# Fitting a minibinder to a DUF3168 protein

A phenylalanine on one of the target's helices, with an arginine and a glutamate about a turn away, was the landmark of this site. The target was a DUF3168 domain-containing protein from a marine sediment metagenome, and the binder was a 63-residue miniprotein.

Target sequence: MTLHEAIGYRLINSTDITALVSAAKITHGDRPQGGVPCINFFMAGYIPIANGVVESTLFQISCRAAKAEDAVAIAREVAFLFHNLKAVVNGFDFRMGTVENQLLLKEPDTELWHVPIDIRFSNLDSTVN

Starting binder: QEPLMVKYLKNKLYVFKDGKWKEVDKILSMEEIDRRKGLAWARVKFEVDGKEYPGYVMIPLNN

This is the structural model for those sequences.
């Protein structure tokens, strides 16, 4: 299981998240069809460390909703789910997750509220193990 | 009032307004609304350009 698959698995299997955002509205890559509330997540950066044994990968997890307080509520649960995460999730070894940035903004074209959350993950490269 | 985009760094609050980041004129209140897993979230009220606005900030707890 890859990092992006493990992130998705953890999001979909969180009752705190799925109480706020349907599992069908949580996607890797582009936003899901059918409007808000929704979450999409994608890799924003990648740094191999210790000759490729350890990876440092930046993901953005974007939380969107029609109301600002709803977007923030989703974002809080996402941040709490991954910050300081050290756990094996469905066979994937999360060694550390660090929330590095978040902002609340209003998208001018759609008037949707958006909280992009930047999380840096450290993990072992699966091709070495 | 709709919230503005803010960030909290080194005990100062910054707002994005008129295409740029600037320090707010005054922090009027900061109310913690959630604290878990080494993160705190707060609702803030602040003054910039003679007007009051709400905002939301996340504060990593490094202790």
């Amino acid at each position: 299981m890859t990092l992006h698959e493990a992130i998705g698995y953890r999001l979909i299997n969180s009752t705190d998240i799925t109480a706020l955002v349907s599992a069908a509205k949580i996607t890797h890559g582009d936003r899901p069809q059918g409007g808000v509330p929704c979450i999409n997540f994608f890799m924003a950066g990648y740094i191999p460390i210790a000759n490729g044994v350890v990876e440092s990968t930046l993901f953005q997890i974007s939380c969107r909703a029609a109301k600002a307080e709803d977007a923030v509520a989703i974002a809080r649960e996402v941040a709490f789910l991954f910050h300081n995460l050290k756990a094996v999730v469905n066979g994937f070894d999360f060694r550390m997750g660090t929330v590095e940035n978040q902002l609340l903004l209003k998208e001018p074209d759609t008037e949707l509220w958006h909280v992009p959350i930047d999380i840096r993950f450290s993990n072992l490269d699966s091709t070495v193990n | 009032q709709e919230p503005l985009m803010v960030k909290y760094l080194k005990n100062k609050l910054y707002v994005f307004k008129d295409g740029k980041w600037k320090e707010v004129d005054k922090i009027l209140s900061m109310e913690e609304i959630d604290r878990r897993k080494g993160l705190a979230w707060a609702r803030v009220k602040f003054e910039v350009d003679g007007k009051e606005y709400p905002g939301y900030v996340m504060i990593p707890l490094n202790n």

The binder's strands lay across that helix, around target F80, while its N-terminal end met the target's strands near L104 and W113. Each mutant was built from the best binder so far, which we will call the baseline. Every structure, and every gain, loss or tie, was a computational estimate rather than a measurement.

## 1. E2→D/D34→E/G38→Y

We began with E2→D/D34→E/G38→Y. Binder loop residue E2 had touched target W113 and paired with K106. D34, on a strand, had bridged to target R76 and touched F80, while loop residue G38 had hardly reached the target.

With these changes introduced, the predicted verdict was improvement, and this became the baseline. D2 kept W113 but lost K106, E34 kept the R76 bridge, and Y38 rested against target N84. The tyrosine may have added useful surface, though no change was tested alone.

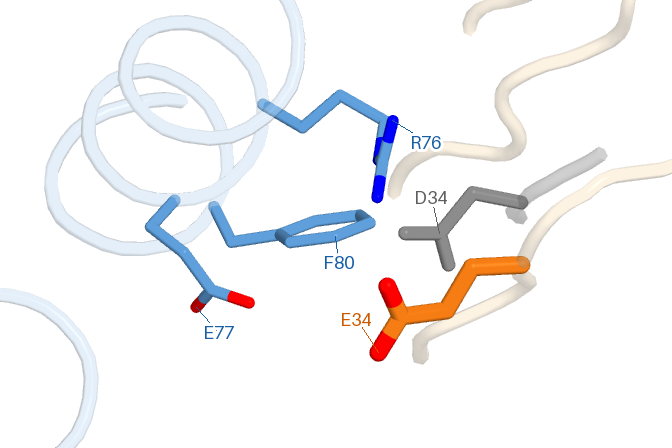
D34→E beside target R76, E77 and F80, with the old side chain gray, the new one orange and target residues blue. Throughout, dashed lines are the polar contacts of just the one model drawn; some don't hold up in repeat predictions, and the text doesn't count them.

## 2. M5→F

Next came M5→F, on the binder's first strand, where methionine had lain along target Q102, L103 and L104.

Judged against the baseline, it conferred greatly diminished predicted binding. Phenylalanine touched the same residues, so the contacts did not explain the drop. Perhaps a rigid ring fitted less comfortably than a flexible chain.

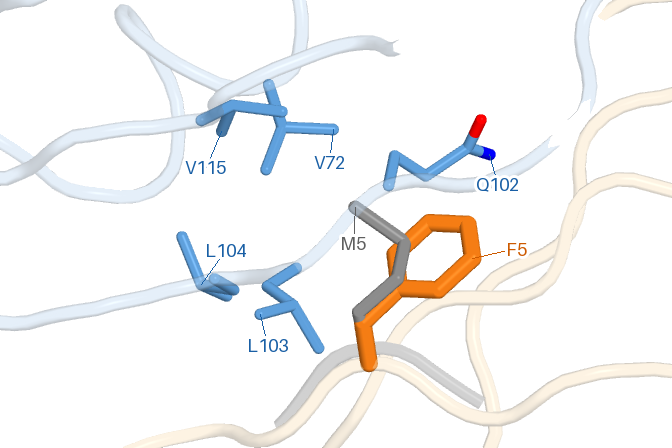
M5→F among target V72, Q102, L103, L104 and V115.

## 3. D2→E/P3→V/I33→R

In D2→E/P3→V/I33→R, the outgoing D2 had touched target W113, P3 had nestled among A68, L104 and W113, and I33 had grazed R76.

The modelled interaction suffered badly, and no reliable binding arrangement emerged. Losing proline's compact ring, or placing arginine beside target R76, could each have been responsible.

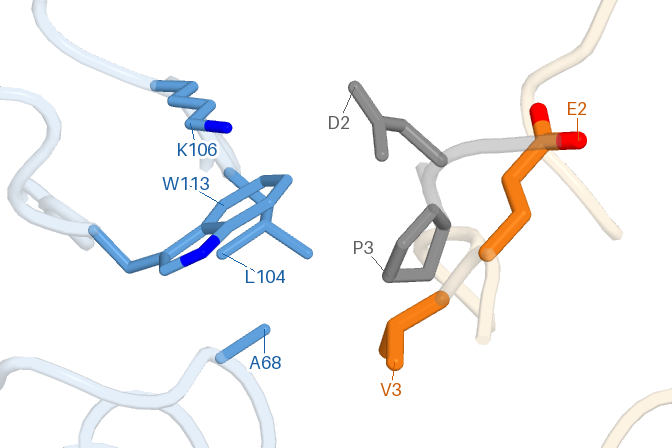
P3→V and D2→E near target A68, L104, K106 and W113.

## 4. R36→K

R36→K swapped one positive side chain for another on the binder's fourth strand. The arginine had paired with target E77 and leaned on F80.

In the model, this appeared to impair binding. Lysine kept F80 but lost the E77 salt bridge, suggesting that arginine's longer reach and broad charged tip suited that acid better.

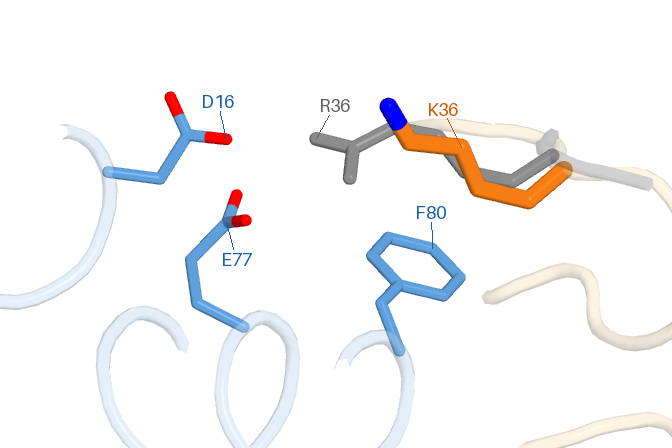
R36→K with target D16, E77 and F80.

## 5. D2→P/F16→L/Y38→H

Here D2 had met target W113, F16 on the second strand had met L103, and Y38 had met N84.

D2→P/F16→L/Y38→H in the binder sharply weakened predicted binding. The complex could not be modelled with confidence. Shrinking two aromatic side chains may have cost packing, but the new proline was also a suspect.

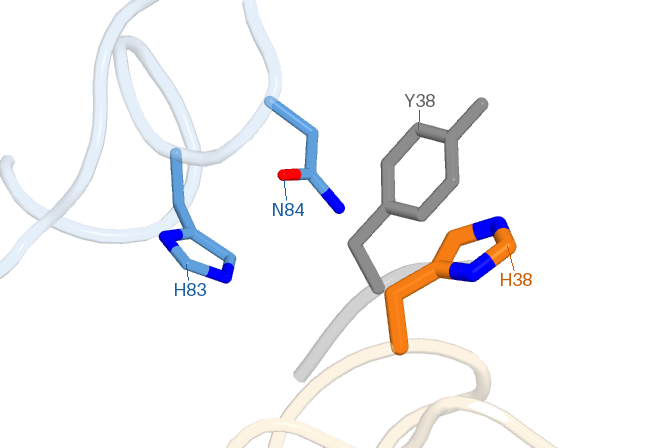
Y38→H beside target H83 and N84.

## 6. V6→E

V6→E put an acid on the first strand, where valine had only brushed target Q102.

With glutamate introduced, the computed verdict was severe impairment, with no dependable placement of the binder. So faint a contact hardly explained that. Valine favors strands and may have supported the binder's own fold.

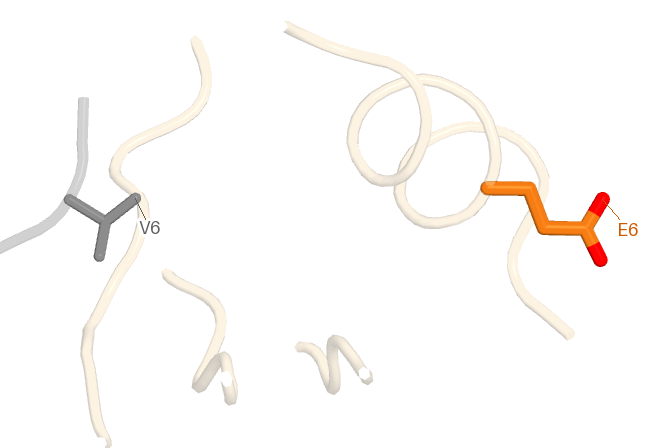
V6→E laid onto the earlier design's pose, with no target residue close enough to draw.

## 7. P3→L/L4→Y/Y38→M

For P3→L/L4→Y/Y38→M, recall that P3 had sat against target A68, L104 and W113. L4 had skimmed L104, and Y38 had touched N84.

Relative to the baseline, predicted binding fell steeply, and the binder's position became uncertain. Larger side chains may have crowded the N-terminal patch, although the loss of Y38 confounded that reading.

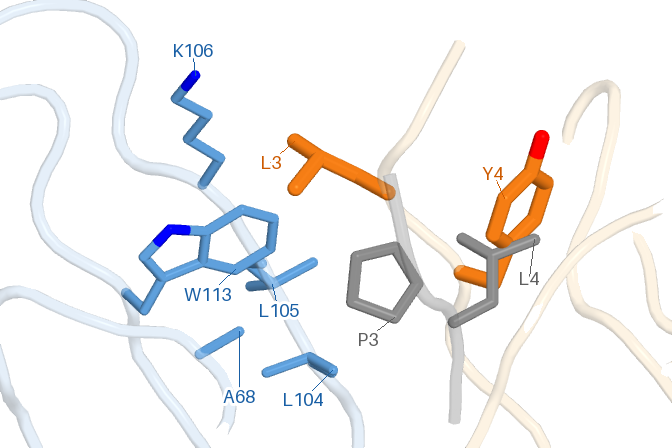
P3→L and L4→Y laid onto the earlier design's pose, near target A68, L104, K106 and W113.

## 8. E34→D/R36→K/Y38→H

E34→D/R36→K/Y38→H made fairly conservative swaps. E34 had bridged to target R76 and R36 to E77, both touching F80, while Y38 had rested on N84.

The computed interaction suffered heavily. D34 still paired with R76 and H38 still reached N84, but K36 again missed E77. The drop exceeded that of R36→K alone, so the other changes probably contributed.

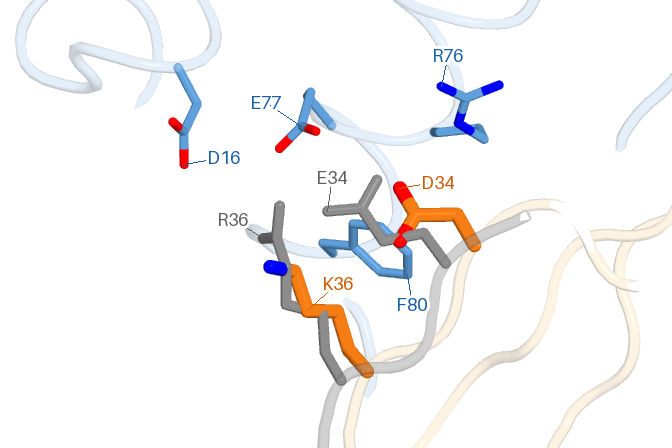
E34→D and R36→K facing target D16, R76, E77 and F80.

## 9. W21→R

W21→R replaced a tryptophan on the binder's third strand that had lain against target L103.

What we modelled here appeared to enhance binding, and it became the baseline. R21 itself made no lasting target contact. Instead, binder K7 gained a hydrogen bond to the backbone of target E100, while binder I33 and W41 picked up target R76 and V72, respectively. Removing the bulky ring may have let the binder settle differently.

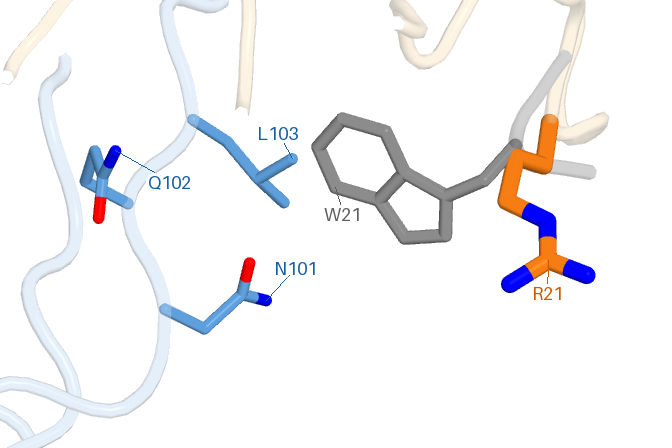
W21→R near target N101, Q102 and L103.

## 10. E34→V/R36→L/L39→Y

We then tried E34→V/R36→L/L39→Y. In the new baseline, E34 touched target F80 close to E77, R36 bridged to both D16 and E77, and L39, on the fifth strand, fitted against A79, F80 and H83.

These changes in the binder greatly weakened predicted binding, leaving no trustworthy complex. Leucine could not form arginine's salt bridges, and tyrosine may have been too large for position 39.

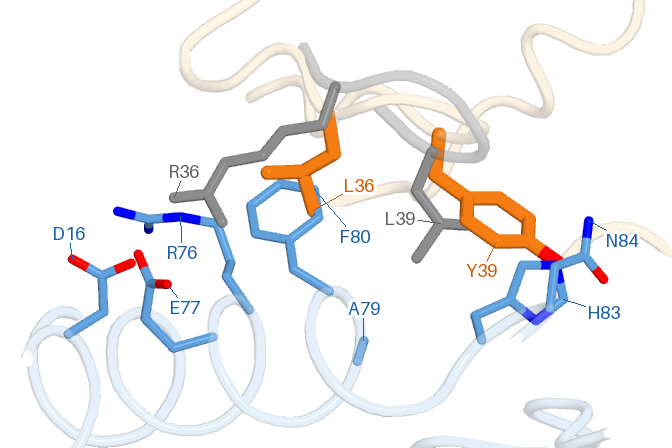
L39→Y and R36→L laid onto the earlier design's pose, around target D16, E77, A79, F80 and H83.

## 11. R36→K/K37→N/Y38→D

R36→K/K37→N/Y38→D altered consecutive residues. R36 had engaged target D16, E77 and F80, loop residue K37 had held no persistent contact, and Y38 had touched N84.

With these introduced, the predicted verdict was essentially no change, so the baseline stayed. K36 kept D16 and F80 but lost E77. N37 hydrogen-bonded to the target's F80 backbone, and D38 to N84. Those polar contacts may have offset the lysine's cost.

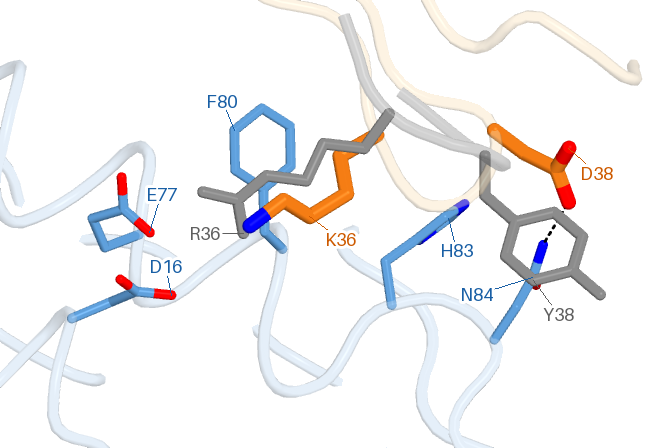
R36→K and Y38→D with target D16, E77, F80, H83 and N84.

## 12. F16→L/E34→H/Y56→F

Before F16→L/E34→H/Y56→F, F16 had touched target L103, E34 had touched F80, and Y56, on the sixth strand, had covered V72 and L104.

Against the baseline, this mutant showed much poorer predicted binding. L16 scarcely reached L103, H34 met R76 instead of F80, and binder K7 lost its bond to target E100. F56 kept the tyrosine's partners and added E69, so the visible losses lay elsewhere, though none was isolated as the cause.

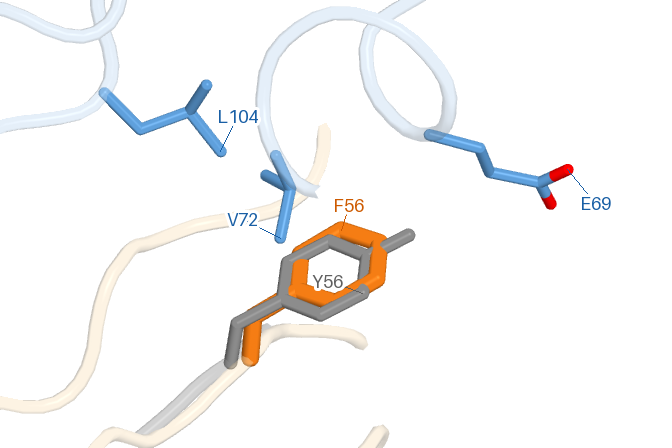
Y56→F against target E69, V72 and L104.

## 13. P3→N/E34→Q/L39→M

P3→N/E34→Q/L39→M reached both ends of the interface. P3 had contacted target A68, L104 and W113, while E34 and L39 had both met F80.

The predicted interaction suffered greatly, and no convincing arrangement was found. Polar asparagine probably suited proline's nonpolar niche poorly. Removing the negative charge near target E77 did not rescue the combination.

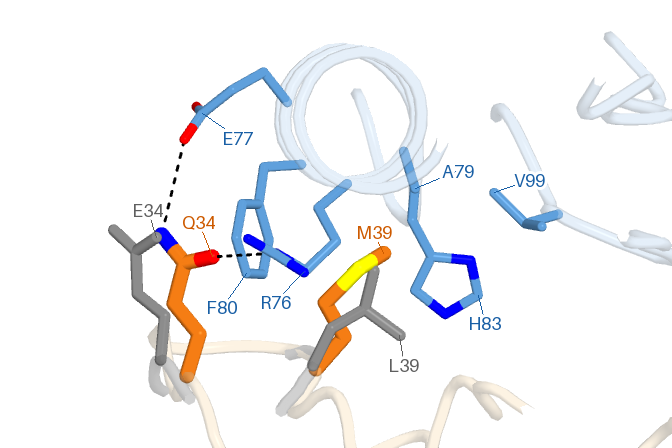
L39→M and E34→Q near target R76, E77, A79, F80 and H83.

## 14. E34→D/W41→F/M58→L

In E34→D/W41→F/M58→L, the outgoing W41, on the fifth strand, had spanned target V72, R76, A79 and F80. M58, on the sixth, had touched V99 and Q102, and E34 had touched F80.

The modelled mutant appeared to bind far less well. F41 kept V72 and R76 but lost A79 and F80, L58 traded V99 for A79, and D34 kept F80. The smaller ring plausibly left the helix underpacked. Binder R43 also lost its salt bridge to target E69.

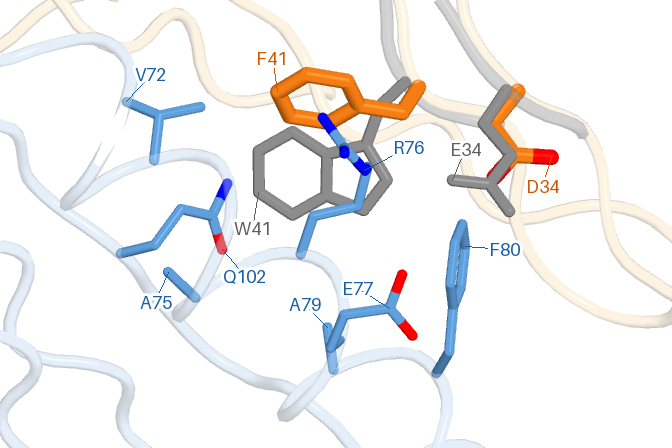
W41→F and E34→D along target V72, R76, E77, A79 and F80.

## 15. I33→D/L39→F/W41→Q

These residues had all faced the target's helix: I33 at R76, L39 around A79 and F80, and W41 from V72 to F80.

I33→D/L39→F/W41→Q in the binder severely weakened computed binding, with no credible docking. Aspartate could in principle have paired with R76, but the lost tryptophan surface or bulkier residue 39 may have outweighed any benefit.

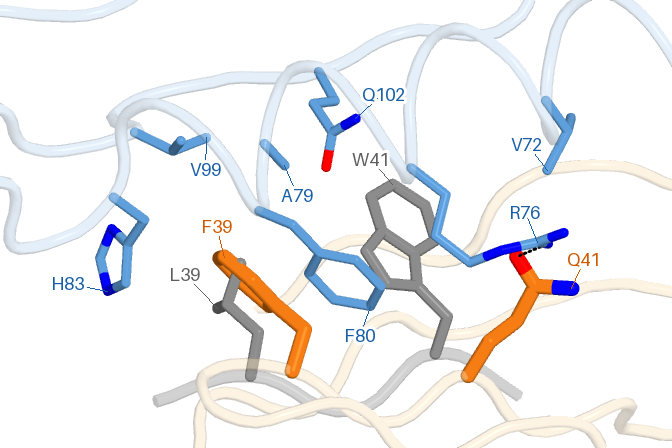
W41→Q and L39→F near target V72, R76, A79, F80 and H83.

## 16. R36→A

R36→A trimmed the side chain that had bridged to target D16 and E77 and leaned on F80.

With alanine introduced, the predicted verdict was a large impairment, and the binder found no well-defined position. Lysine had cost less on the earlier baseline, presumably because it preserved the charge and the F80 contact.

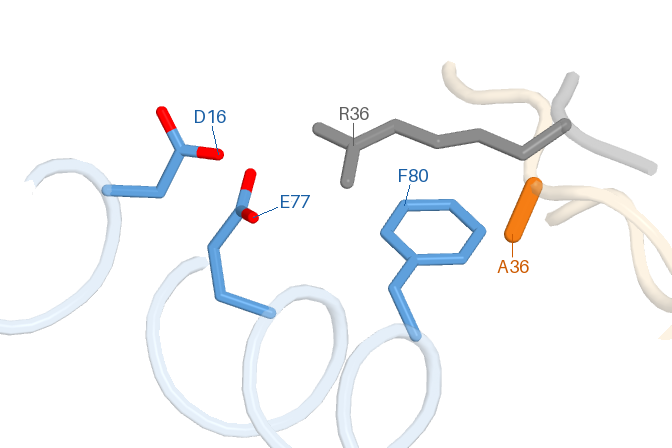
R36→A laid onto the earlier design's pose, opposite target D16, E77 and F80.

## 17. K7→E/I33→E/L39→W

Before K7→E/I33→E/L39→W, first-strand K7 had hydrogen-bonded to target N101 and the E100 backbone. I33 had touched R76, and L39 had met A79, F80 and H83.

Compared with the baseline, predicted binding was drastically reduced, and the modelled complex was unreliable. Glutamate could not donate lysine's hydrogen bonds, and tryptophan may have overfilled leucine's place.

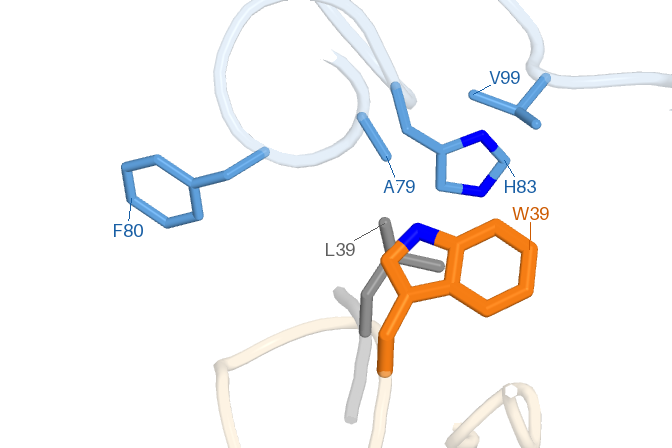
L39→W among target A79, F80, H83 and V99.

## 18. W41→I

W41→I changed only the tryptophan that had stretched over target V72, R76, A79 and F80.

The predicted interaction suffered severely, with no assured placement. Hydrophobicity alone seemed insufficient: like phenylalanine and glutamine, isoleucine lacked tryptophan's broad surface.

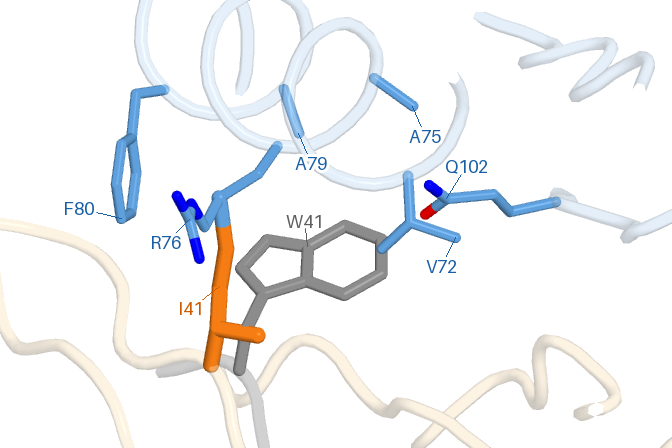
W41→I facing target V72, A75, R76, A79, F80 and Q102.

## The resulting design

The overall best was mutant 9, carrying E2→D/D34→E/G38→Y/W21→R. Its predicted binding was far better than the start's, with a confidently modelled interface in which binder D2 paired with target K106.

Final binder: QDPLMVKYLKNKLYVFKDGKRKEVDKILSMEEIERRKYLAWARVKFEVDGKEYPGYVMIPLNN

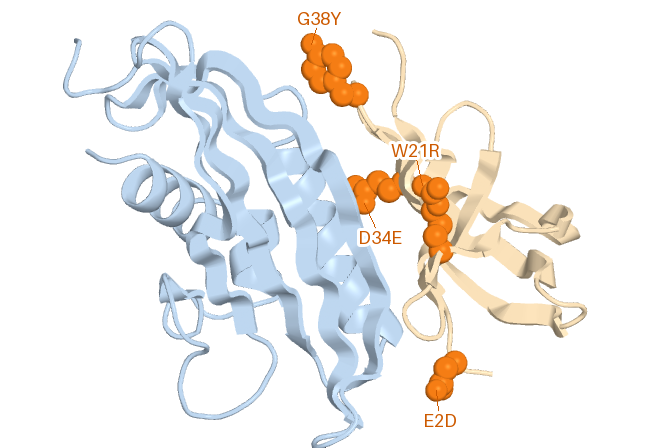
The final complex, with the target pale blue, the binder pale orange and side chains that differ from the start as orange spheres.

## What this target wants

The predictions favored covering the target's F80 helix with a broad tryptophan at binder position 41, and meeting target D16 and E77 with arginine at 36. Along the target's Q102–L104 strand, they favored flexible methionine at 5. Single changes supported each of these, along with valine over glutamate at 6 and arginine over tryptophan at 21.

Evidence from combined changes was less certain. It pointed to compact proline at binder position 3 by target W113, leucine at 39 by F80, and a hydrogen-bond donor at 7 for E100 and N101. Near target N84, either the binder's tyrosine loop or a polar one carrying N37 and D38 appeared workable.

The predictions argued against shrinking binder W41, stripping the charge from 36 or putting a phenyl ring at 5, and, more tentatively, against aromatic bulk at 39.